# Designing a minibinder against hemerythrin

The site on hemerythrin, an iron-containing oxygen carrier, posed a problem of mixed chemistry. On this largely helical surface, nonpolar side chains lay close to both acidic and basic ones. A binder covering such a surface displaces water, which generally pays off over nonpolar groups but is costly around any charge left without a partner.

Target sequence: MGFEIPEPFVWDESFMVFYEELDEEHKGLFQACFDMSKDKTSKKALEKFQQVISDHFVNEETYMIRAIYPALMPHKRQHDAFLHKIEDWEAPVSDVDVIFAKDWLVNHIKTTDFKYIGKLYHAKGVTDR

Starting sequence of the 63-residue binder: QEEEEEAEEYIKKLLELLKRLLSPEDFEKILKAYLKARSNGPDPEELIDHLIKLYREFERRRR

This is the structural model for those sequences.
Amino acid sequence: MGFEIPEPFVWDESFMVFYEELDEEHKGLFQACFDMSKDKTSKKALEKFQQVISDHFVNEETYMIRAIYPALMPHKRQHDAFLHKIEDWEAPVSDVDVIFAKDWLVNHIKTTDFKYIGKLYHAKGVTDR
Amino acid sequence: QEEEEEAEEYIKKLLELLKRLLSPEDFEKILKAYLKARSNGPDPEELIDHLIKLYREFERRRR
């Protein structure tokens, strides 16, 4: 990974993927990660982060499914790997864990998510409009 | 006729993708739901939405 981790850890326009719902969800990921980093002893903050990540991954995958996005499978494998990595985390989370999550999010969005920009639209419609 | 063929082709691609994404057990449930819904003659967009909703449900449970 070669992307700078923002400090404070807040979404900015350099992370934009240009799909309104997905950009809003990405903002939520940054917020949940930031909240966890500010109270590493909070079990609730950790669980919120895990939940927001899981919900976002499923929703992002449905965008890729609707578009029949060709690189969905390798993209989803990254999602599954990250979820497996964080499922065993317990509060208190370490500084190493927090840095890992921040680095993963920044790198994933700017490398893997950016590949779908302009490609997540419904393939030729099936409705008679 | 071309619109019906395009819809059928899209749905075929969607099912092939879902087969790769899901376990054989979950895909069997997808296929049963598709065949049942297809026999009722629904709007193709509603059918697609239903299949994607099932993906969402299965992945939330798996994860």

All structures and binding outcomes described here were computed predictions, and none was measured in the laboratory.

In the starting design, the binder's first helix laid Tyr10, Leu14, Leu17, Leu18 and Leu21 across a patch that included the target's Ile65, Ile68 and Leu72. Its third helix and terminal residue presented Asp49, Ile52, Tyr55, Arg56, Glu59, Arg62 and Arg63 to a more polar stretch. Each variant added one mutation to the best design so far and was compared with it.

1. For Leu18Arg, in the binder's first helix, the model expected binding to fall sharply. Leu18 had rested against the target's Ile65, whereas the arginine variant could not be placed reliably on the target, leaving no new contacts to interpret. A long, charged side chain was probably a poor match for this nonpolar setting.

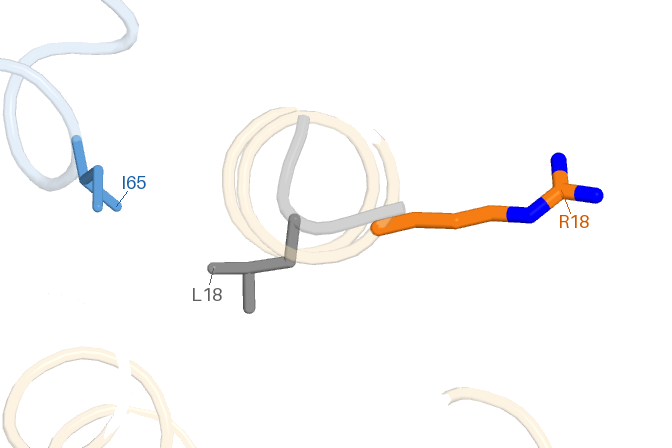
Leu18Arg is shown near target Ile65, with the variant laid onto the earlier design's pose, the old side chain in gray, the new one in orange and the target residue in blue. Each close-up shows one of several predicted models, with close polar atoms joined by dashes; the text goes by what most predictions agree on, which may be fewer bonds.

2. In this binder, Leu17Glu reduced predicted binding. From the first helix, leucine had reached the target's Ile65, Ile68 and Leu72, but glutamate kept only the contact with Ile68. A carboxylate is expensive to strip of water, and this greasy patch presumably offered little in return.

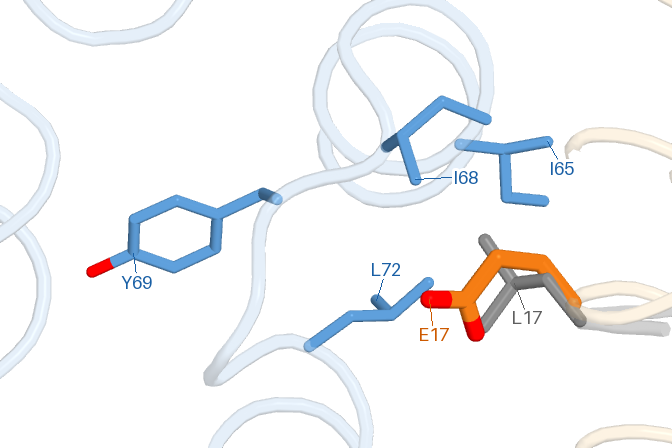
Leu17Glu is shown with target Ile65, Ile68, Tyr69 and Leu72.

3. With Arg62Ser, at the end of the third helix, the modelled association with the target seemed to deteriorate greatly. Arginine had formed a salt bridge with the target's Asp80, despite the positive charge of target Lys76 nearby. Serine made no lasting contact. Binder Arg56 gained packing and a hydrogen bond with target Thr62, and binder Glu59 met target Val58, but these apparently could not replace the bridge.

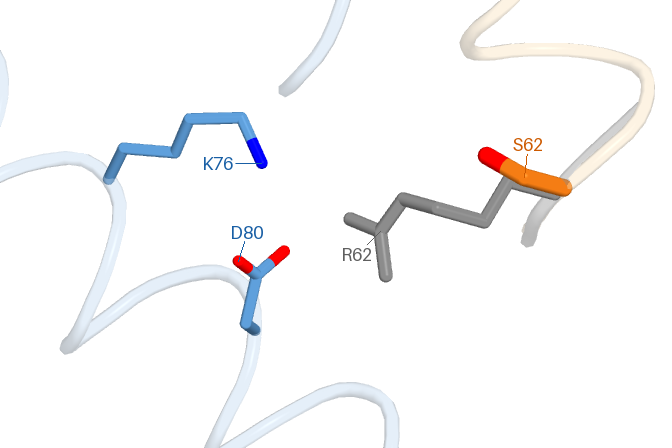
Arg62Ser is shown with target Lys76 and Asp80.

4. The Arg63Glu variant was predicted to bind far less avidly than the best design so far. The binder's terminal arginine had paired with the target's Glu61 and Asp80 and leaned on its Leu83, while glutamate only grazed target Ser54. Reversing the charge probably turned attraction to the two acids into repulsion. A new hydrogen bond from binder Tyr55 to target Lys76 and packing of binder Arg56 against target Thr62 did not compensate.

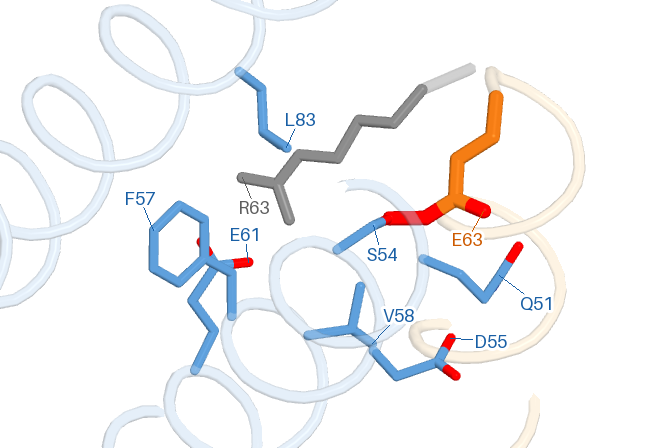
Arg63Glu is shown among target residues including Ser54, Val58, Glu61 and Leu83.

5. For Arg62Met, the model expected a steep drop in binding. Methionine kept much of arginine's length, but it lost the salt bridge to target Asp80 and found no stable partner. Binder Leu14, Leu18 and Ile52 also came away from target Ile65, although binder Arg56 and Arg63 gained packing with target Thr62 and Val58, respectively. Taken with the serine result, this suggested that position 62 needed its positive charge.

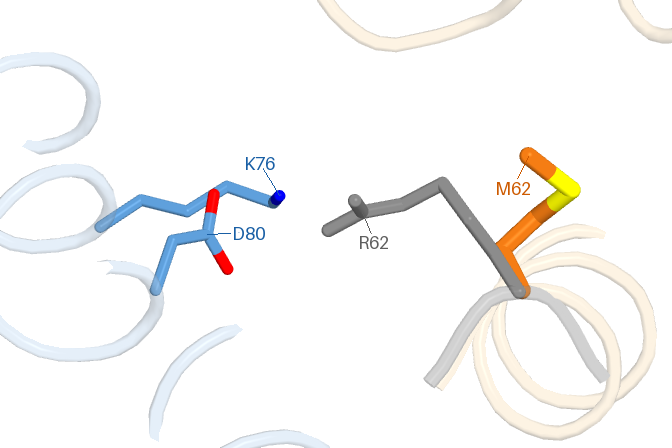
Arg62Met is shown with target Lys76 and Asp80.

6. In the binder's third helix, Glu45Arg lowered predicted binding. Glutamate had only brushed the target's Val126, and arginine did no more with its Thr127. Elsewhere, binder Arg56 gained a hydrogen bond to target Thr62. These contacts did not explain the decline.

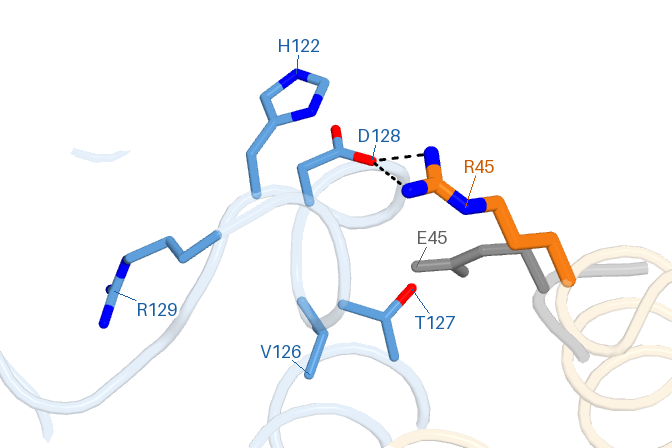
Glu45Arg is shown with target His122, Val126, Thr127, Asp128 and Arg129.

7. With Leu21Ala, in the first helix, the computed association seemed to improve. Leucine had touched the target's Ile65, Leu72, Met73 and Lys76, whereas alanine touched only Lys76. The smaller side chain may have let the helix settle more comfortably, a reminder that more contact need not mean a better fit. Binder Arg56 also gained a hydrogen bond to target Thr62, but that bond had appeared in poorer variants too. Ala21 was carried forward.

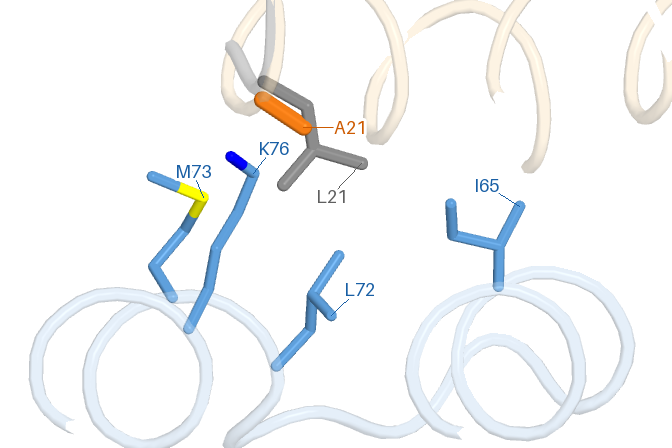
Leu21Ala is shown with target Ile65, Leu72, Met73 and Lys76.

8. The Ala21Gly variant was expected to bind much less avidly than the best design so far. Alanine's methyl group had sat against target Lys76, while glycine scarcely reached target Met73. Binder Leu17 lost its contact with target Ile65, as did binder Arg20 with target Met73. Glycine both removes the side chain and tends to loosen helices, and either effect could have contributed.

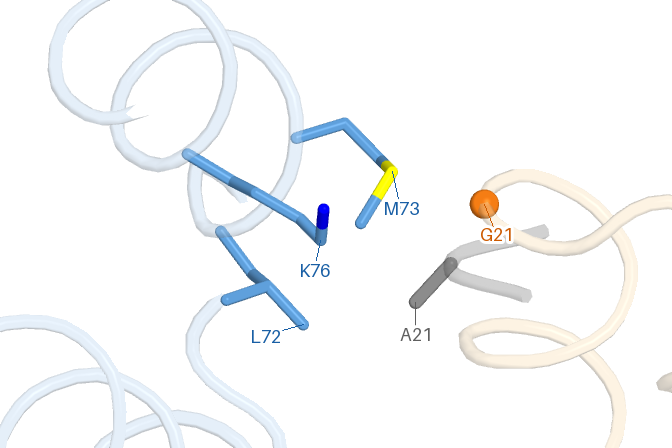
Ala21Gly is shown with target Leu72, Met73 and Lys76.

9. For Leu14Val, in the first helix, the model expected binding to rise. Leucine had contacted the target's Ile65 and Ile68, and valine retained only Ile68. A shorter side chain that stayed nonpolar may have eased crowding, though the contacts alone did not establish a cause. Val14 joined Ala21 in the best design so far.

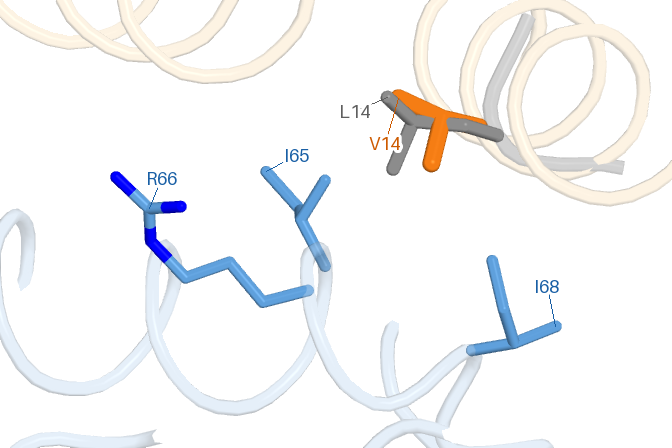
Leu14Val is shown with target Ile65, Arg66 and Ile68.

10. In this binder, Glu59Asp greatly reduced predicted binding. At this third-helix position, both acids formed a salt bridge with the target's Lys76 while lying near its negatively charged Glu61 and Asp80. Binder Tyr55, however, switched from packing against Lys76 to hydrogen bonding with it. So small a rearrangement did not readily explain the loss, although aspartate's shorter reach and lower preference for helices were possible contributors.

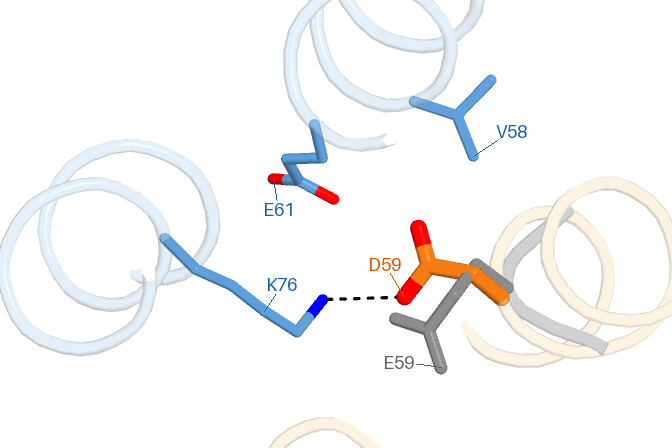
Glu59Asp is shown with target Val58, Glu61 and Lys76.

11. With Glu59Trp, the modelled association seemed to weaken. Tryptophan gave up the salt bridge to target Lys76, spread over the target's Ser54, Phe57, Val58 and Leu83, and hydrogen bonded to its Glu61. Binder Arg63 lost its own bridge to Glu61, and binder Tyr55 again traded packing for a hydrogen bond at Lys76. The extra surface covered apparently did not repay the disturbance to the charged network.

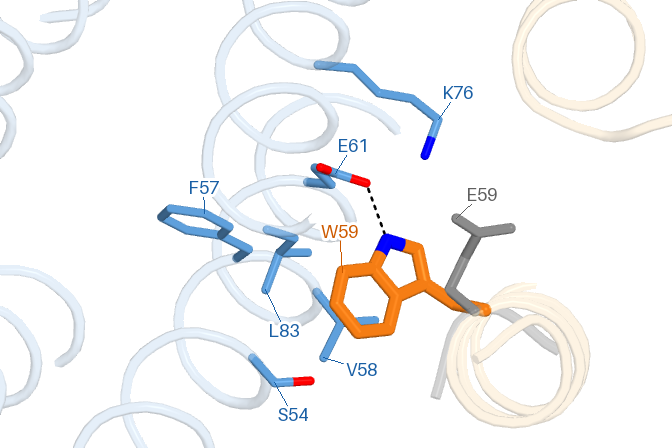
Glu59Trp is shown with target Ser54, Phe57, Val58, Glu61, Lys76 and Leu83.

12. The Leu47Ile variant was predicted to bind about as well as the best design so far. Neither side chain at this third-helix position made persistent contact with the target, and the swap preserved size and nonpolar character. The design kept Leu47.

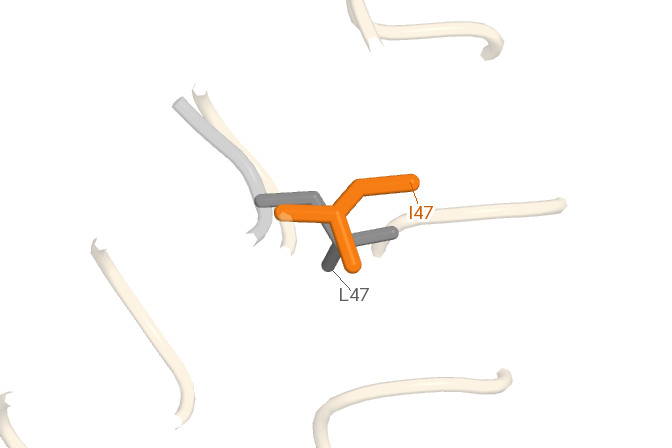
Leu47Ile is shown, with no target residue close enough to be drawn.

13. For Lys13Gln, in the first helix, the model expected binding to hold. Both lysine and glutamine lay against the target's Ile68. That contact probably relied on the methylene groups common to both side chains and had little need of the charge. Lys13 stayed.

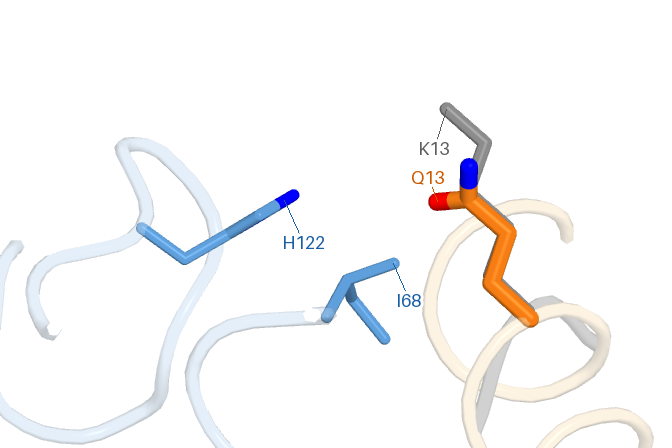
Lys13Gln is shown with target Ile68 and His122.

14. In this binder, Leu17Gln left predicted binding essentially unaltered. Glutamine lost leucine's contact with target Ile65, but kept those with Ile68 and Leu72 and added a hydrogen bond to the backbone of target Tyr69. The contrast with glutamate suggested that a neutral amide with a partner was acceptable where a negative charge was not, although the two were tried in different backgrounds. Leu17 was retained.

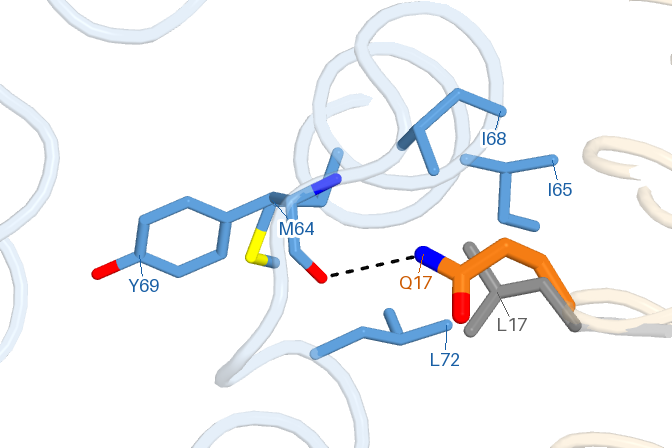
Leu17Gln is shown with target Met64, Ile65, Ile68, Tyr69 and Leu72.

15. With Ala7Gln, the computed association seemed to hold steady. Neither residue engaged the target consistently from this early part of the first helix, so the larger polar side chain presumably had little to gain or disrupt. The mutation was not adopted.

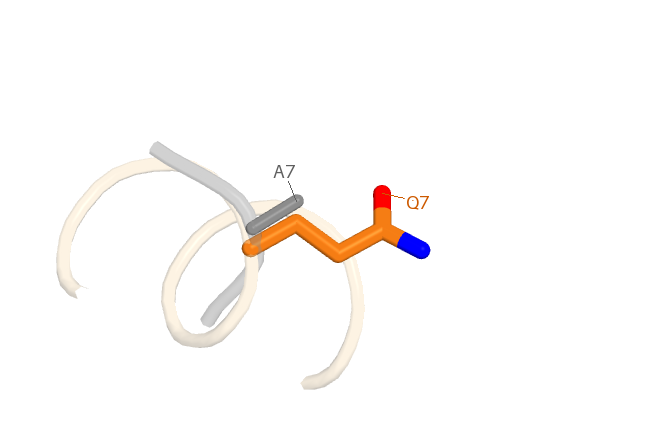
Ala7Gln is shown, with no target residue near enough to appear.

16. The Leu18Glu variant was expected to bind far less avidly than the best design so far. In place of leucine's packing against target Ile65, glutamate formed a salt bridge with target Arg66, and the binder sat in a different orientation. The bridge therefore belonged to a rearranged interface. With charges of both signs faring badly, position 18 appeared to need a nonpolar side chain.

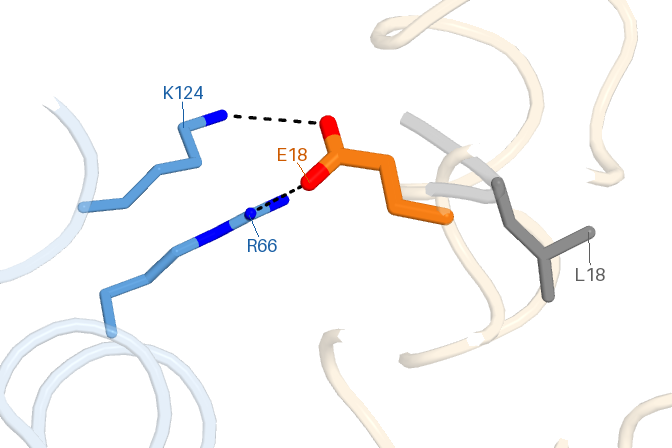
Leu18Glu is shown with target Arg66 and Lys124, with the old binder laid onto the new pose.

17. For Ala21Glu, the model expected binding to fall steeply. Alanine had nestled against target Lys76, but the variant yielded no trustworthy bound arrangement. Although a nearby lysine might seem to invite a salt bridge, this spot probably could not accommodate glutamate's bulk and charge.

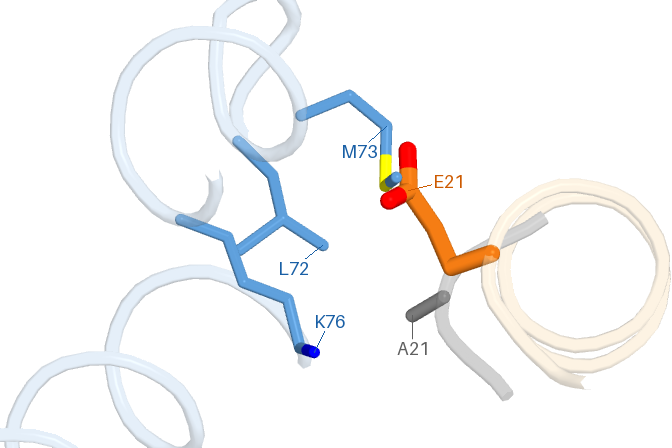
Ala21Glu is shown with target Leu72, Met73 and Lys76, with the variant laid onto the earlier design's pose.

18. In the binder's third helix, Ile52Val made little difference to predicted binding. Valine preserved isoleucine's contacts with the target's Thr62 and Arg66 but no longer reached its Ile65. That contact seemed dispensable, perhaps because other binder residues also covered Ile65. The design kept Ile52.

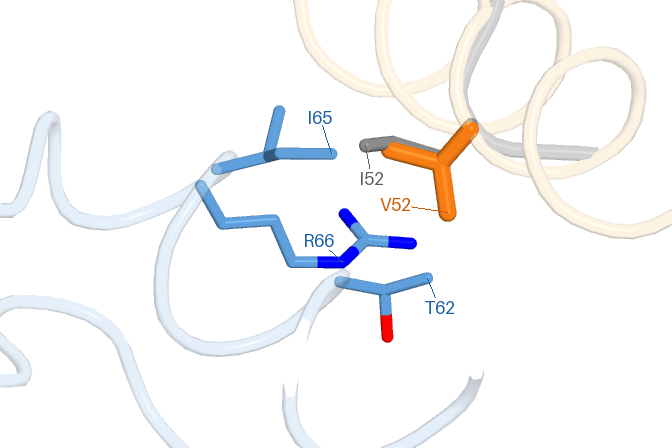
Ile52Val is shown with target Thr62, Ile65 and Arg66.

The best design overall was variant 9, which combined Leu21Ala and Leu14Val. It was predicted to bind far better than the starting design, and its interface was modelled with confidence.

Final binder sequence: QEEEEEAEEYIKKVLELLKRALSPEDFEKILKAYLKARSNGPDPEELIDHLIKLYREFERRRR

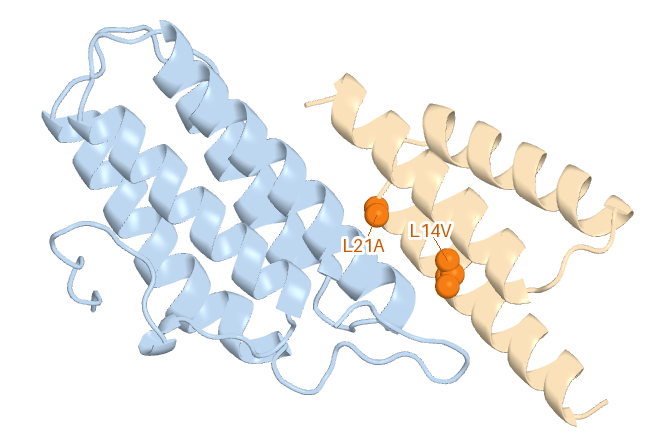
The whole final complex is shown with the target in pale blue, the binder in pale orange, and the side chains introduced by Leu14Val and Leu21Ala as orange spheres.

Along the binder's first helix, the predictions favored a nonpolar face with carefully sized side chains. Leucine at 18 covered target Ile65, valine at 14 met target Ile68, and alanine at 21 sat against target Lys76. Position 17 accepted leucine or a hydrogen-bonding glutamine. Along the third helix and terminus, they favored isoleucine or valine at 52, glutamate at 59 for target Lys76, arginine at 62 for target Asp80, and arginine at 63 for target Glu61 and Asp80. Binder Tyr10, Arg20, Asp49, Tyr55 and Arg56 also lined the interface, but were never mutated, so their importance remained untested.

The changes to avoid, according to the predictions, were a charge at binder position 18, glutamate at 17 or 21, glycine at 21, arginine at 45, aspartate or tryptophan at 59, and loss of the arginine at 62 or 63. Overall, the modelled site favored compact nonpolar packing beside an intact network of salt bridges.